Antibody Fv variants against an integration host factor-like protein

The target was the integration host factor-like helix-two turn-helix domain-containing protein from Actinomycetes.

Target sequence: MALPVLTPEQRAEALEKAGVARKARGELLAAVKAGELTVSDVLAKAETDEVAKKTKVSALVKALPGVGPVKAAQILEELSIAETRRIGGLGTNQRHALLGIIA

Starting Fv, with heavy chain (HC) and light chain (LC) each numbered sequentially: VH: EVQLVQSGAEVKKPGASVKVSCKASGYTFTDYGYHWVRQAPGQGLEWIGGIVPRFDLAFYRRKFQGRVTMTADTSTSTVYMELSSLRSEDTAVYYCARSDLFRPRKLDYWGQGTLVTVSS VL: DVQVTQSPSSLSASVGDRVTITCRSSQSLSSSDGLNYLSWYLHKPGKAPQLLIYEGSNRASGVPDRFSGSGSGTDFTLTISSLQPEDFATYYCQQNKGTRTTFGQGTKVEIK

Predicted structure:
């Protein structure tokens, strides 16, 4: 099955939406790094917010002070959360474990 | 049997620091997080902060940020809370409690408490 | 931080009475997975606090059946169906949704 051909107008709109989403995600993660939002705030936001839902769990965890790539990978491994997992895709047990450790 | 045994009562002057210990036994120390909660005379329970020794992560109530440090020694299964720049309103019984690492913050076992008195 | 407020602050009751304590949160403590991030504790002077209820309605190990928790969202209730002499104490709710957990101000249950 071939993908639909987008008009120039449709392609421009898709690129603008992607740019808006990337900016919003960057702002979300910066707020976590600055201590303005907690992990639990982001997980709650993800119940209704598509940018938060589509944010990688690894990116969220790395945004915390004192958590670099190695510690983030250790946390995700211990919780059985794949490196590619997005917040909206967390299972119930994974969500509880994450909130118990770093919320 | 699960036990959390805290260090003994302390009497301190304003401006000093206090370090309270909490030794865990009867279970795998690094499977849990540890929290400190205090109760001042005539007041309710107040959460101070917590630590997750497995990941060396600590988090504090904003009010205590800058005055409290929580640490853990996995070789002795002991957590510590150090509170600095003590004031008379820091007079309280300080409790440690554990939380399941994989369940958010139900504090199922508590230490016996440590009375810290701050007086001139 | 999420705040929780208990009602009443105190009450007087007799042995055998049904006692109800409420806890209201500034934000929902429910998650989309159906779990509630609220716990209840009993505290007597000179003793450590004791966990009674976790996740809104689950009784902790060794806690008598007369204790029950209910509610969701922002409104939660602890019920003691038939008060016993050992139940005269101060009761606390605790929100545990986020890193900065908080306790309610307490409800003192006194003998009438």
């Amino acid at each position: 099955m071939a993908l639909p051909v987008l008009t120039p107008e449709q392609r421009a709109e898709a690129l603008e939406k992607a740019g808006v989403a990337r900016k919003a995600r960057g702002e979300l993660l910066a707020a976590v790094k600055a201590g303005e939002l907690t992990v639990s705030d982001v997980l709650a936001k993800a119940e209704t917010d598509e940018v938060a839902k589509k944010t990688k769990v690894s990116a969220l965890v790395k945004a915390l002070p004192g958590v670099g790539p190695v510690k983030a990978a250790q946390i995700l491994e211990e919780l059985s959360i794949a490196e590619t997992r997005r917040i909206g895709g967390l299972g119930t047990n994974q969500r509880h474990a994450l909130l118990g450790i770093i919320a | 049997e699960v036990q959390l045994v805290q260090s003994g009562a302390e009497v301190k002057k304003p401006g000093a620091s206090v370090k309270v210990s909490c030794k865990a036994s009867g279970y795998t120390f690094t499977d849990y997080g540890y929290h400190w909660v205090r109760q001042a005379p005539g007041q309710g329970l107040e959460w101070i902060g917590g630590i997750v020794p497995r990941f060396d992560l600590a988090f504090y109530r904003r009010k205590f940020q800058g005055r409290v440090t929580m640490t853990a020694d996995t070789s002795t299964s002991t957590v510590y809370m150090e509170l600095s720049s003590l004031r008379s309103e820091d007079t309280a019984v300080y409790y440690c409690a554990r939380s399941d690492l994989f369940r958010p913050r139900k504090l199922d076992y508590w230490g016996q408490g440590t009375l810290v008195t701050v007086s001139s | 931080d999420v705040q929780v407020t208990q009602s009443p602050s105190s009450l007087s009751a007799s042995v055998g009475d049904r006692v109800t304590i409420t806890c209201r949160s500034s934000q929902s403590l429910s998650s989309s997975d159906g779990l509630n991030y609220l716990s209840w504790y009993l505290h007597k002077p000179g003793k450590a606090p004791q966990l009674l209820i976790y996740e809104g309605s689950n009784r902790a190990s060794g806690v008598p059946d007369r204790f029950s928790g209910s509610g969701s969202g922002t409104d939660f209730t602890l019920t003691i169906s038939s008060l016993q002499p050992e139940d005269f104490a101060t009761y606390y709710c605790q929100q545990n949704k986020g890193t900065r957990t908080t306790f309610g101000q307490g409800t003192k249950v006194e003998i009438k």

All structures and outcomes below were computed predictions, not measurements.

1. LC S31E changed CDR-L1 of the starting design, which had no reliable pose from which to read the serine's contacts. Per the model, the change probably impaired recognition of the target, and the start remained the current lead. The variant could not be placed reliably either, so no contact explained the result.

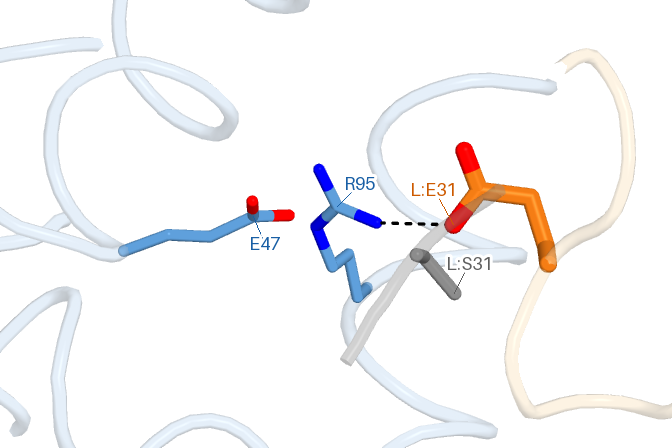
LC S31E is shown with target E47 and R95, with the old side chain gray, the new one orange and target residues blue. Throughout, dashed lines are the polar contacts of just the one model drawn; only those that persist from model to model count as bonds in the text.

2. LC R100S replaced a CDR-L3 arginine whose contacts were likewise unknown. In predicted binding, this was an improvement, and the variant became the current lead. A pose emerged in which the serine only grazed target A103, suggesting that removing bulk or charge mattered more in this background than adding a contact.

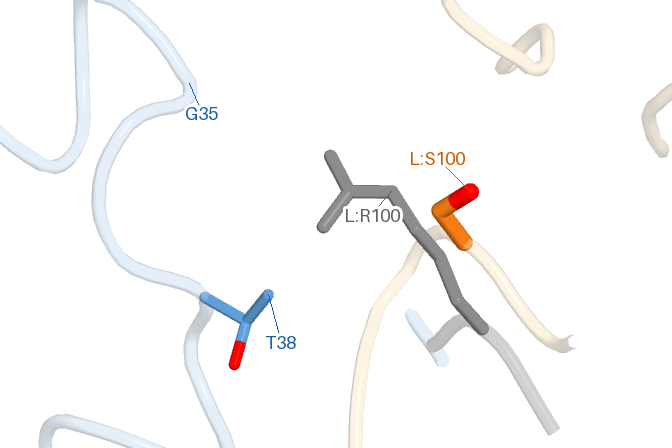
LC R100S is shown with target G35 and T38.

3. HC R54K/D56G was combined with LC G98A. In CDR-H2, R54 had formed a salt bridge with target E78, and D56 a backbone hydrogen bond to target K71. LC G98 had brushed target T38, S40 and A103. As a result of the changes, much predicted affinity was lost, and they were dropped. The pose became uncertain, possibly through disruption of the polar CDR-H2 contacts, though no change was tested alone.

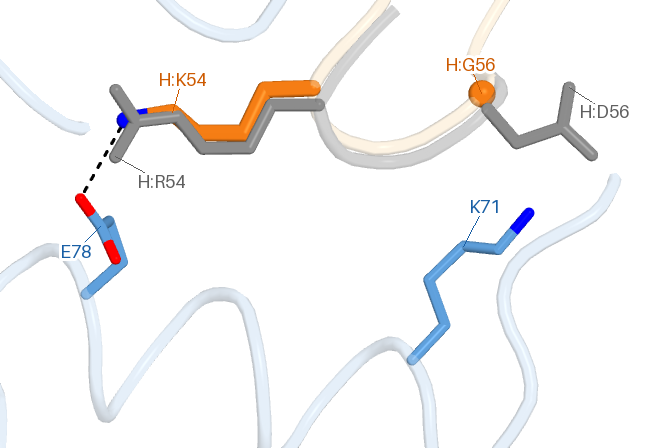
HC R54K/D56G is shown with target K71 and E78.

4. HC F102S removed a CDR-H3 ring that had rested against target L79, A97 and I101. The binder's modelled hold was stronger, and this variant became the current lead. The serine only skimmed target H96 and A97, and HC R105 lost its hydrogen bond to the target A103 backbone. However, HC R103 gained a hydrogen bond to target H96, HC P104 met target L99, and HC F59 met target A103. The smaller residue may have let its neighbours settle.

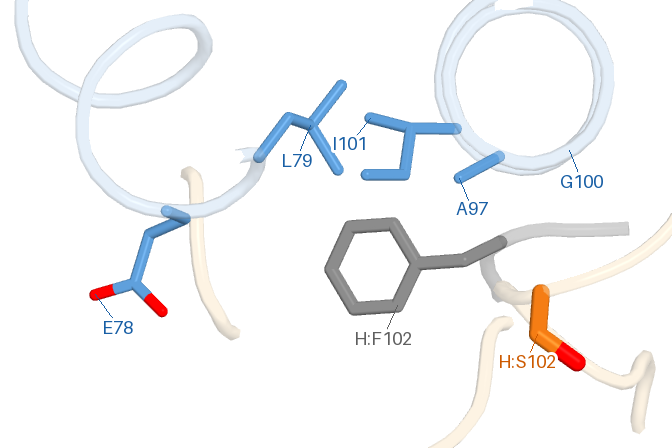
HC F102S is shown with target L79, A97 and I101.

5. HC P104E came with LC S32R/T99R. The proline had lain against target H96 and L99, LC S32 had hydrogen-bonded to target E47, and LC T99 had no consistent partner. The variant was predicted to lose affinity and was not kept. LC R99 bonded to the target I102 backbone and touched target A103, but LC R32 merely leaned on target E47, and HC E104 disengaged. HC F59 also lost target I102, and HC R103 its bond to target H96. These losses probably outweighed the gains.

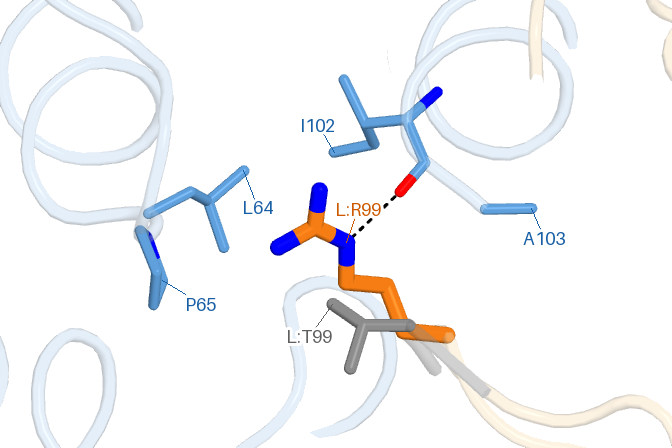
LC T99R is shown with target L64, P65, I102 and A103.

6. LC S31L replaced a serine that made no lasting target contact. With it in place, the modelled binder plausibly bound worse, so the current lead stood. The leucine scarcely reached target E47, apparently too little to offset HC P104 coming away from target H96.

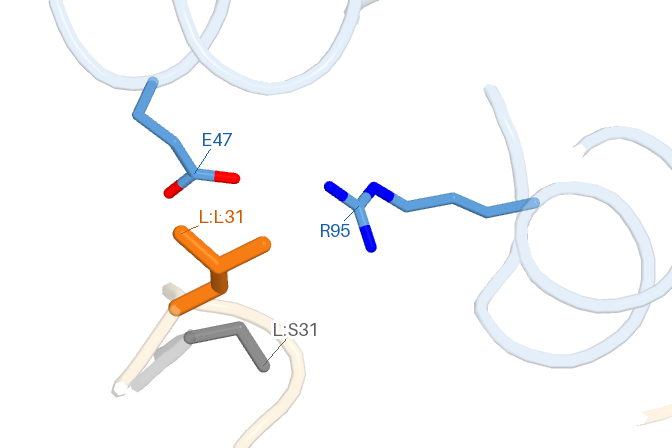
LC S31L is shown with target E47 and R95, the old binder overlaid on the new pose.

7. HC R103S came with LC L35I/K97R. HC R103 had hydrogen-bonded to target H96, LC L35 had rested on the same histidine, and LC K97 had grazed target T38, S40 and D41. Per the model, the set probably impaired recognition, and it was dropped. LC I35 kept its contact, while LC R97 gained a backbone hydrogen bond to target S40, packing against target A44 and a salt bridge to target E47. However, HC S103 only brushed target H96 and G100, and LC D33 lost its salt bridge to target R95. The grip on that helix may have mattered more.

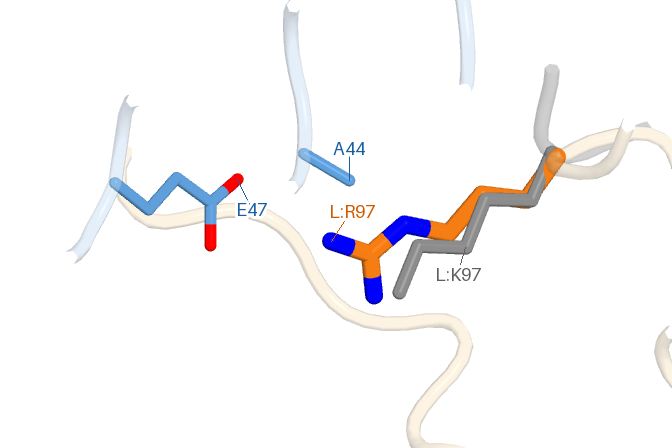
LC K97R is shown with target A44 and E47, the old binder overlaid on the new pose.

8. HC R105Y changed a CDR-H3 arginine that lay against target A103. In predicted binding, it was a large step backward from the current lead. The tyrosine kept that contact and added a hydrogen bond to the alanine's backbone, but the pose shifted. HC R103 lost its bond to target H96 and HC P104 its packing there, suggesting that fitting the ring displaced the loop.

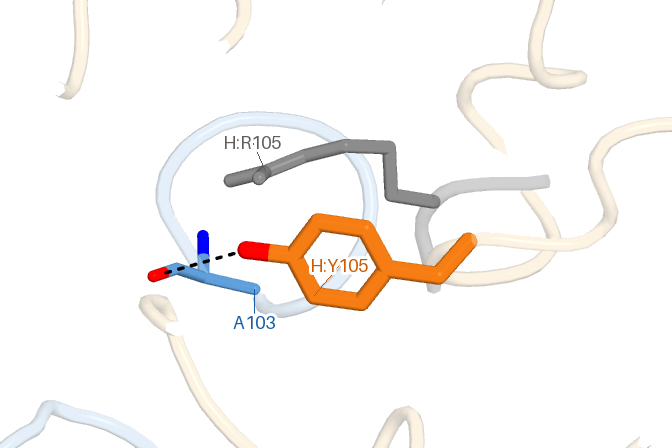
HC R105Y is shown with target A103.

9. LC K97L replaced the CDR-L3 lysine that lightly touched target T38, S40 and D41. As a result, predicted affinity was lost, and the lysine stayed. The leucine just reached target A44. LC S31 gained a hydrogen bond to target E47, but HC L57 left target K71 and HC R103 lost its bond to target H96. A nonpolar residue may have been a poor match for this polar, acidic patch.

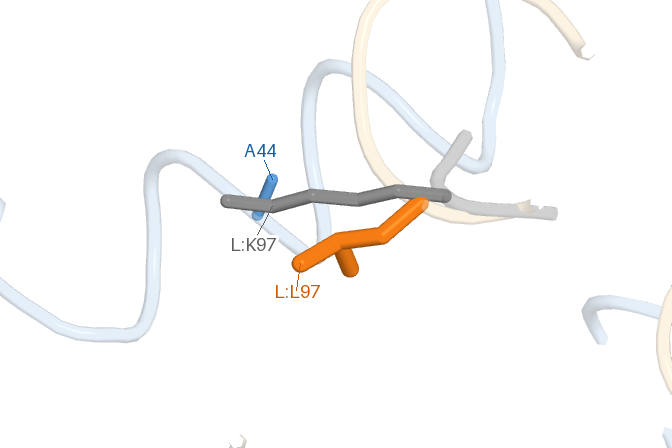
LC K97L is shown with target A44, the old binder overlaid on the new pose.

10. HC L101Y enlarged a CDR-H3 leucine that sat against target I101. The binder's computed hold was far weaker, and the change was rejected. No dependable pose remained, perhaps because this hydrophobic contact could not accommodate a larger ring with a polar tip.

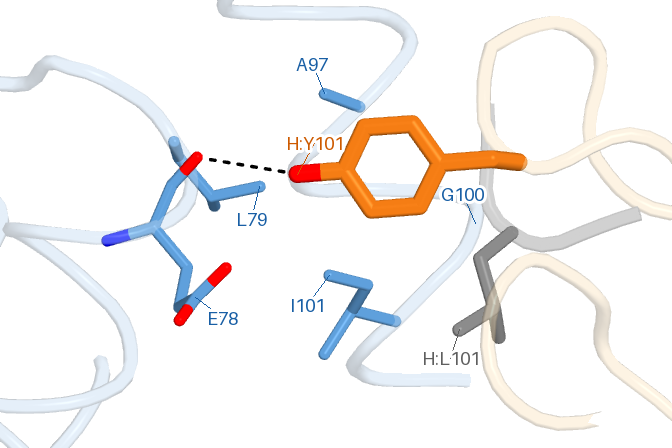
HC L101Y is shown with target L79, A97 and I101.

11. HC R103S, now alone, shortened the arginine that hydrogen-bonded to target H96. The variant was expected to lose much of its affinity and was set aside. It could not be placed with confidence, which supported an anchoring role for the arginine. The LC changes in variant 7 may have partly cushioned its removal.

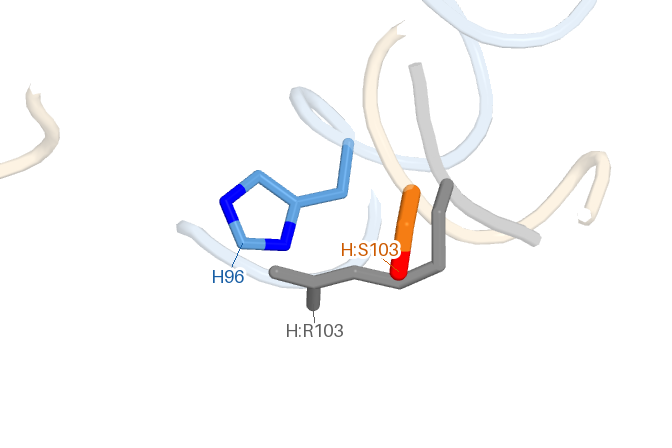
HC R103S is shown with target H96.

12. HC R105G removed the side chain resting on target A103. With glycine in place, the modelled binder plausibly bound far worse, and the arginine was retained. The pose was no longer well defined. Since tyrosine also fared badly, arginine's reach or charge may have helped position CDR-H3.

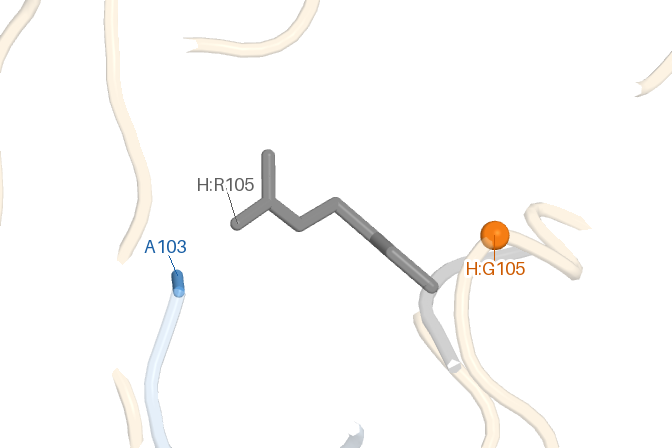
HC R105G is shown with target A103, the variant overlaid on the earlier design's pose.

13. LC S31L/Y37L/S100R revisited the change from variant 6, reversed that of variant 2, and replaced a CDR-L1 tyrosine lying against target L99. Neither serine had a stable target contact. Per the model, the set probably enhanced recognition, and it became the current lead. LC L31 rested on target E47, LC L37 grazed target S40 and L99, and LC R100 had no regular partner. The smaller residue at LC 37 may have let the loop reseat so that LC L31 became useful, but no variant isolated this.

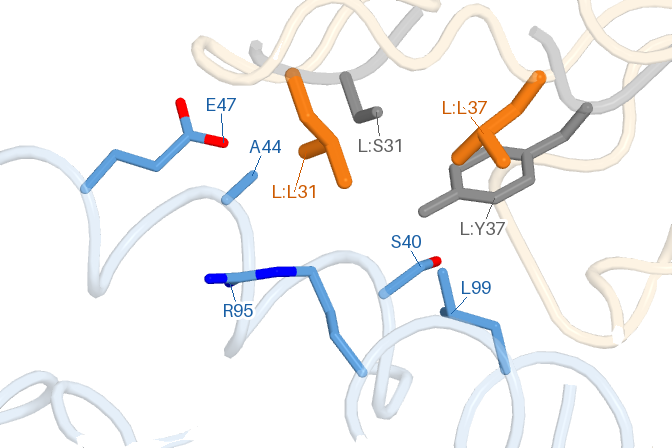
LC S31L/Y37L is shown with target S40, A44, E47, R95 and L99.

14. HC P104M came with LC L31D/T99P. HC P104 had contacted target H96 and L99, LC L31 target E47, and LC T99 target A103. In predicted binding, the set fell far behind the current lead. LC D31 formed a salt bridge to target R95 and a hydrogen bond to target H96, LC P99 met target T38 and A103, and HC R62 bonded to the target G35 backbone. HC M104, however, only skimmed target G100. Losing the HC proline's packing or rigidity was one possible cause.

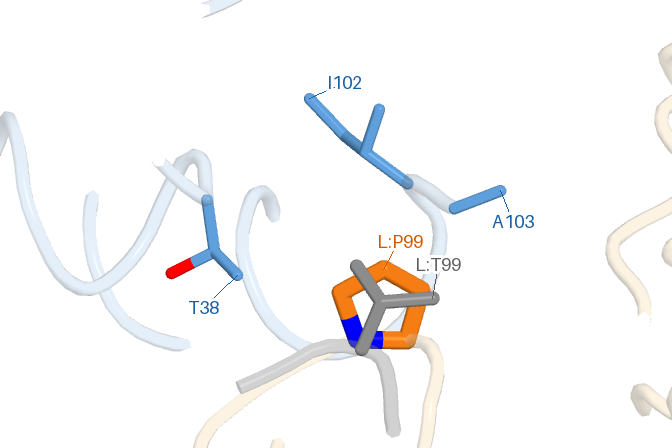
LC T99P is shown with target T38, I102 and A103.

15. HC D56W/R103Y/P104L altered the aspartate with a backbone hydrogen bond to target K71, the arginine bonded to and resting on target H96, and the proline against target H96 and L99. As a result, much predicted affinity was lost, and the set was dropped. HC L104 retained only target L99, HC W56 brushed target K71, and HC Y103 found no lasting partner. Releasing target H96 probably contributed, though the changes could not be separated.

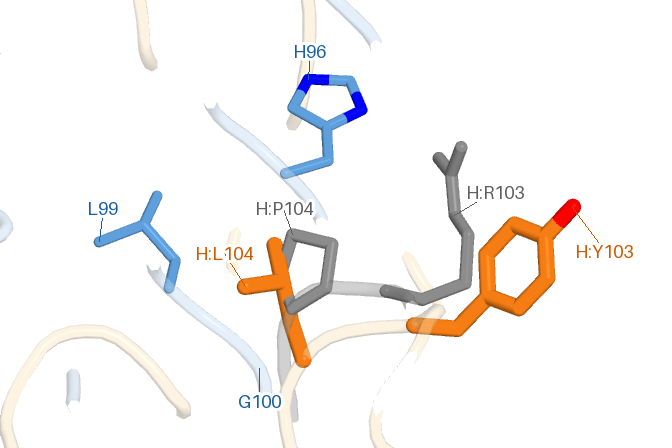
HC R103Y/P104L is shown with target H96, L99 and G100.

16. LC S32N changed a CDR-L1 serine that now lay against target E47 without a hydrogen bond. The binder's predicted hold was stronger, and the variant became the current lead. The asparagine kept the packing and added both backbone and side-chain hydrogen bonding to target E47, while LC K97 gained a backbone hydrogen bond to target T38. The longer amide probably reached the glutamate more easily.

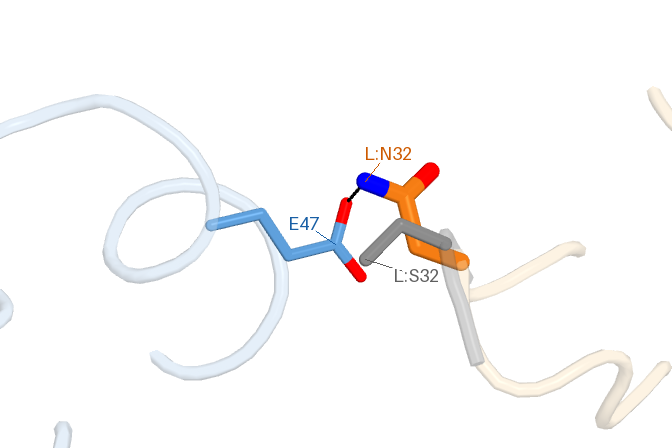
LC S32N is shown with target E47.

Variant 16 was the best overall, with a confidently predicted interface and a ranking far above the start. It differed from the start by HC F102S and LC S31L/S32N/Y37L.

Final sequence: VH: EVQLVQSGAEVKKPGASVKVSCKASGYTFTDYGYHWVRQAPGQGLEWIGGIVPRFDLAFYRRKFQGRVTMTADTSTSTVYMELSSLRSEDTAVYYCARSDLSRPRKLDYWGQGTLVTVSS VL: DVQVTQSPSSLSASVGDRVTITCRSSQSLSLNDGLNLLSWYLHKPGKAPQLLIYEGSNRASGVPDRFSGSGSGTDFTLTISSLQPEDFATYYCQQNKGTRTTFGQGTKVEIK

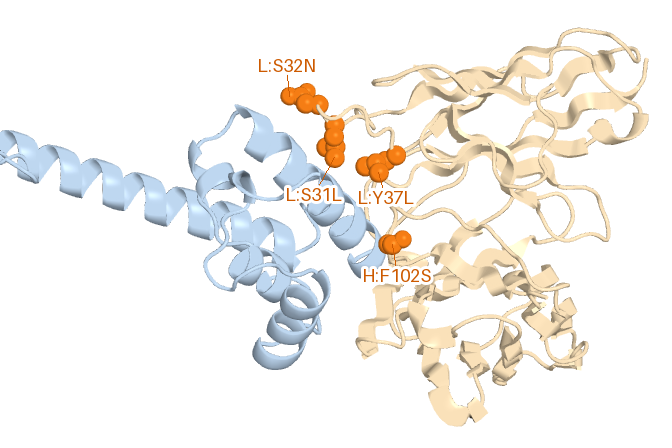
The final complex is shown with the target pale blue, the binder pale orange and side chains that differ from the start as orange spheres.

The predictions favored a binder gripping the target helix around H96. In CDR-H3, this meant arginine at HC 103 to bond to the histidine, proline at HC 104 against target H96 and L99, leucine at HC 101 against target I101, and a small residue at HC 102. Arginine at HC 105 held target A103, alongside HC F59 and LC T99. LC D33 and L35 also engaged target H96, with the aspartate pairing with target R95.

Around this core, the models favored complementary charges: HC R54 with target E78, HC D56 with target K71, and LC K97 with target D41. HC F55 supplied aromatic packing against target Q74, I75, E78 and I101, and an amide at LC 32 suited target E47. Leucine at LC 31, which ended against target A44, was favored only together with LC Y37L/S100R. The predictions argued against the aromatics tested at HC 101, 102 and 105, against shortening either CDR-H3 arginine, and against every set that replaced HC P104. New contacts elsewhere did not compensate for loosening CDR-H3 from target H96.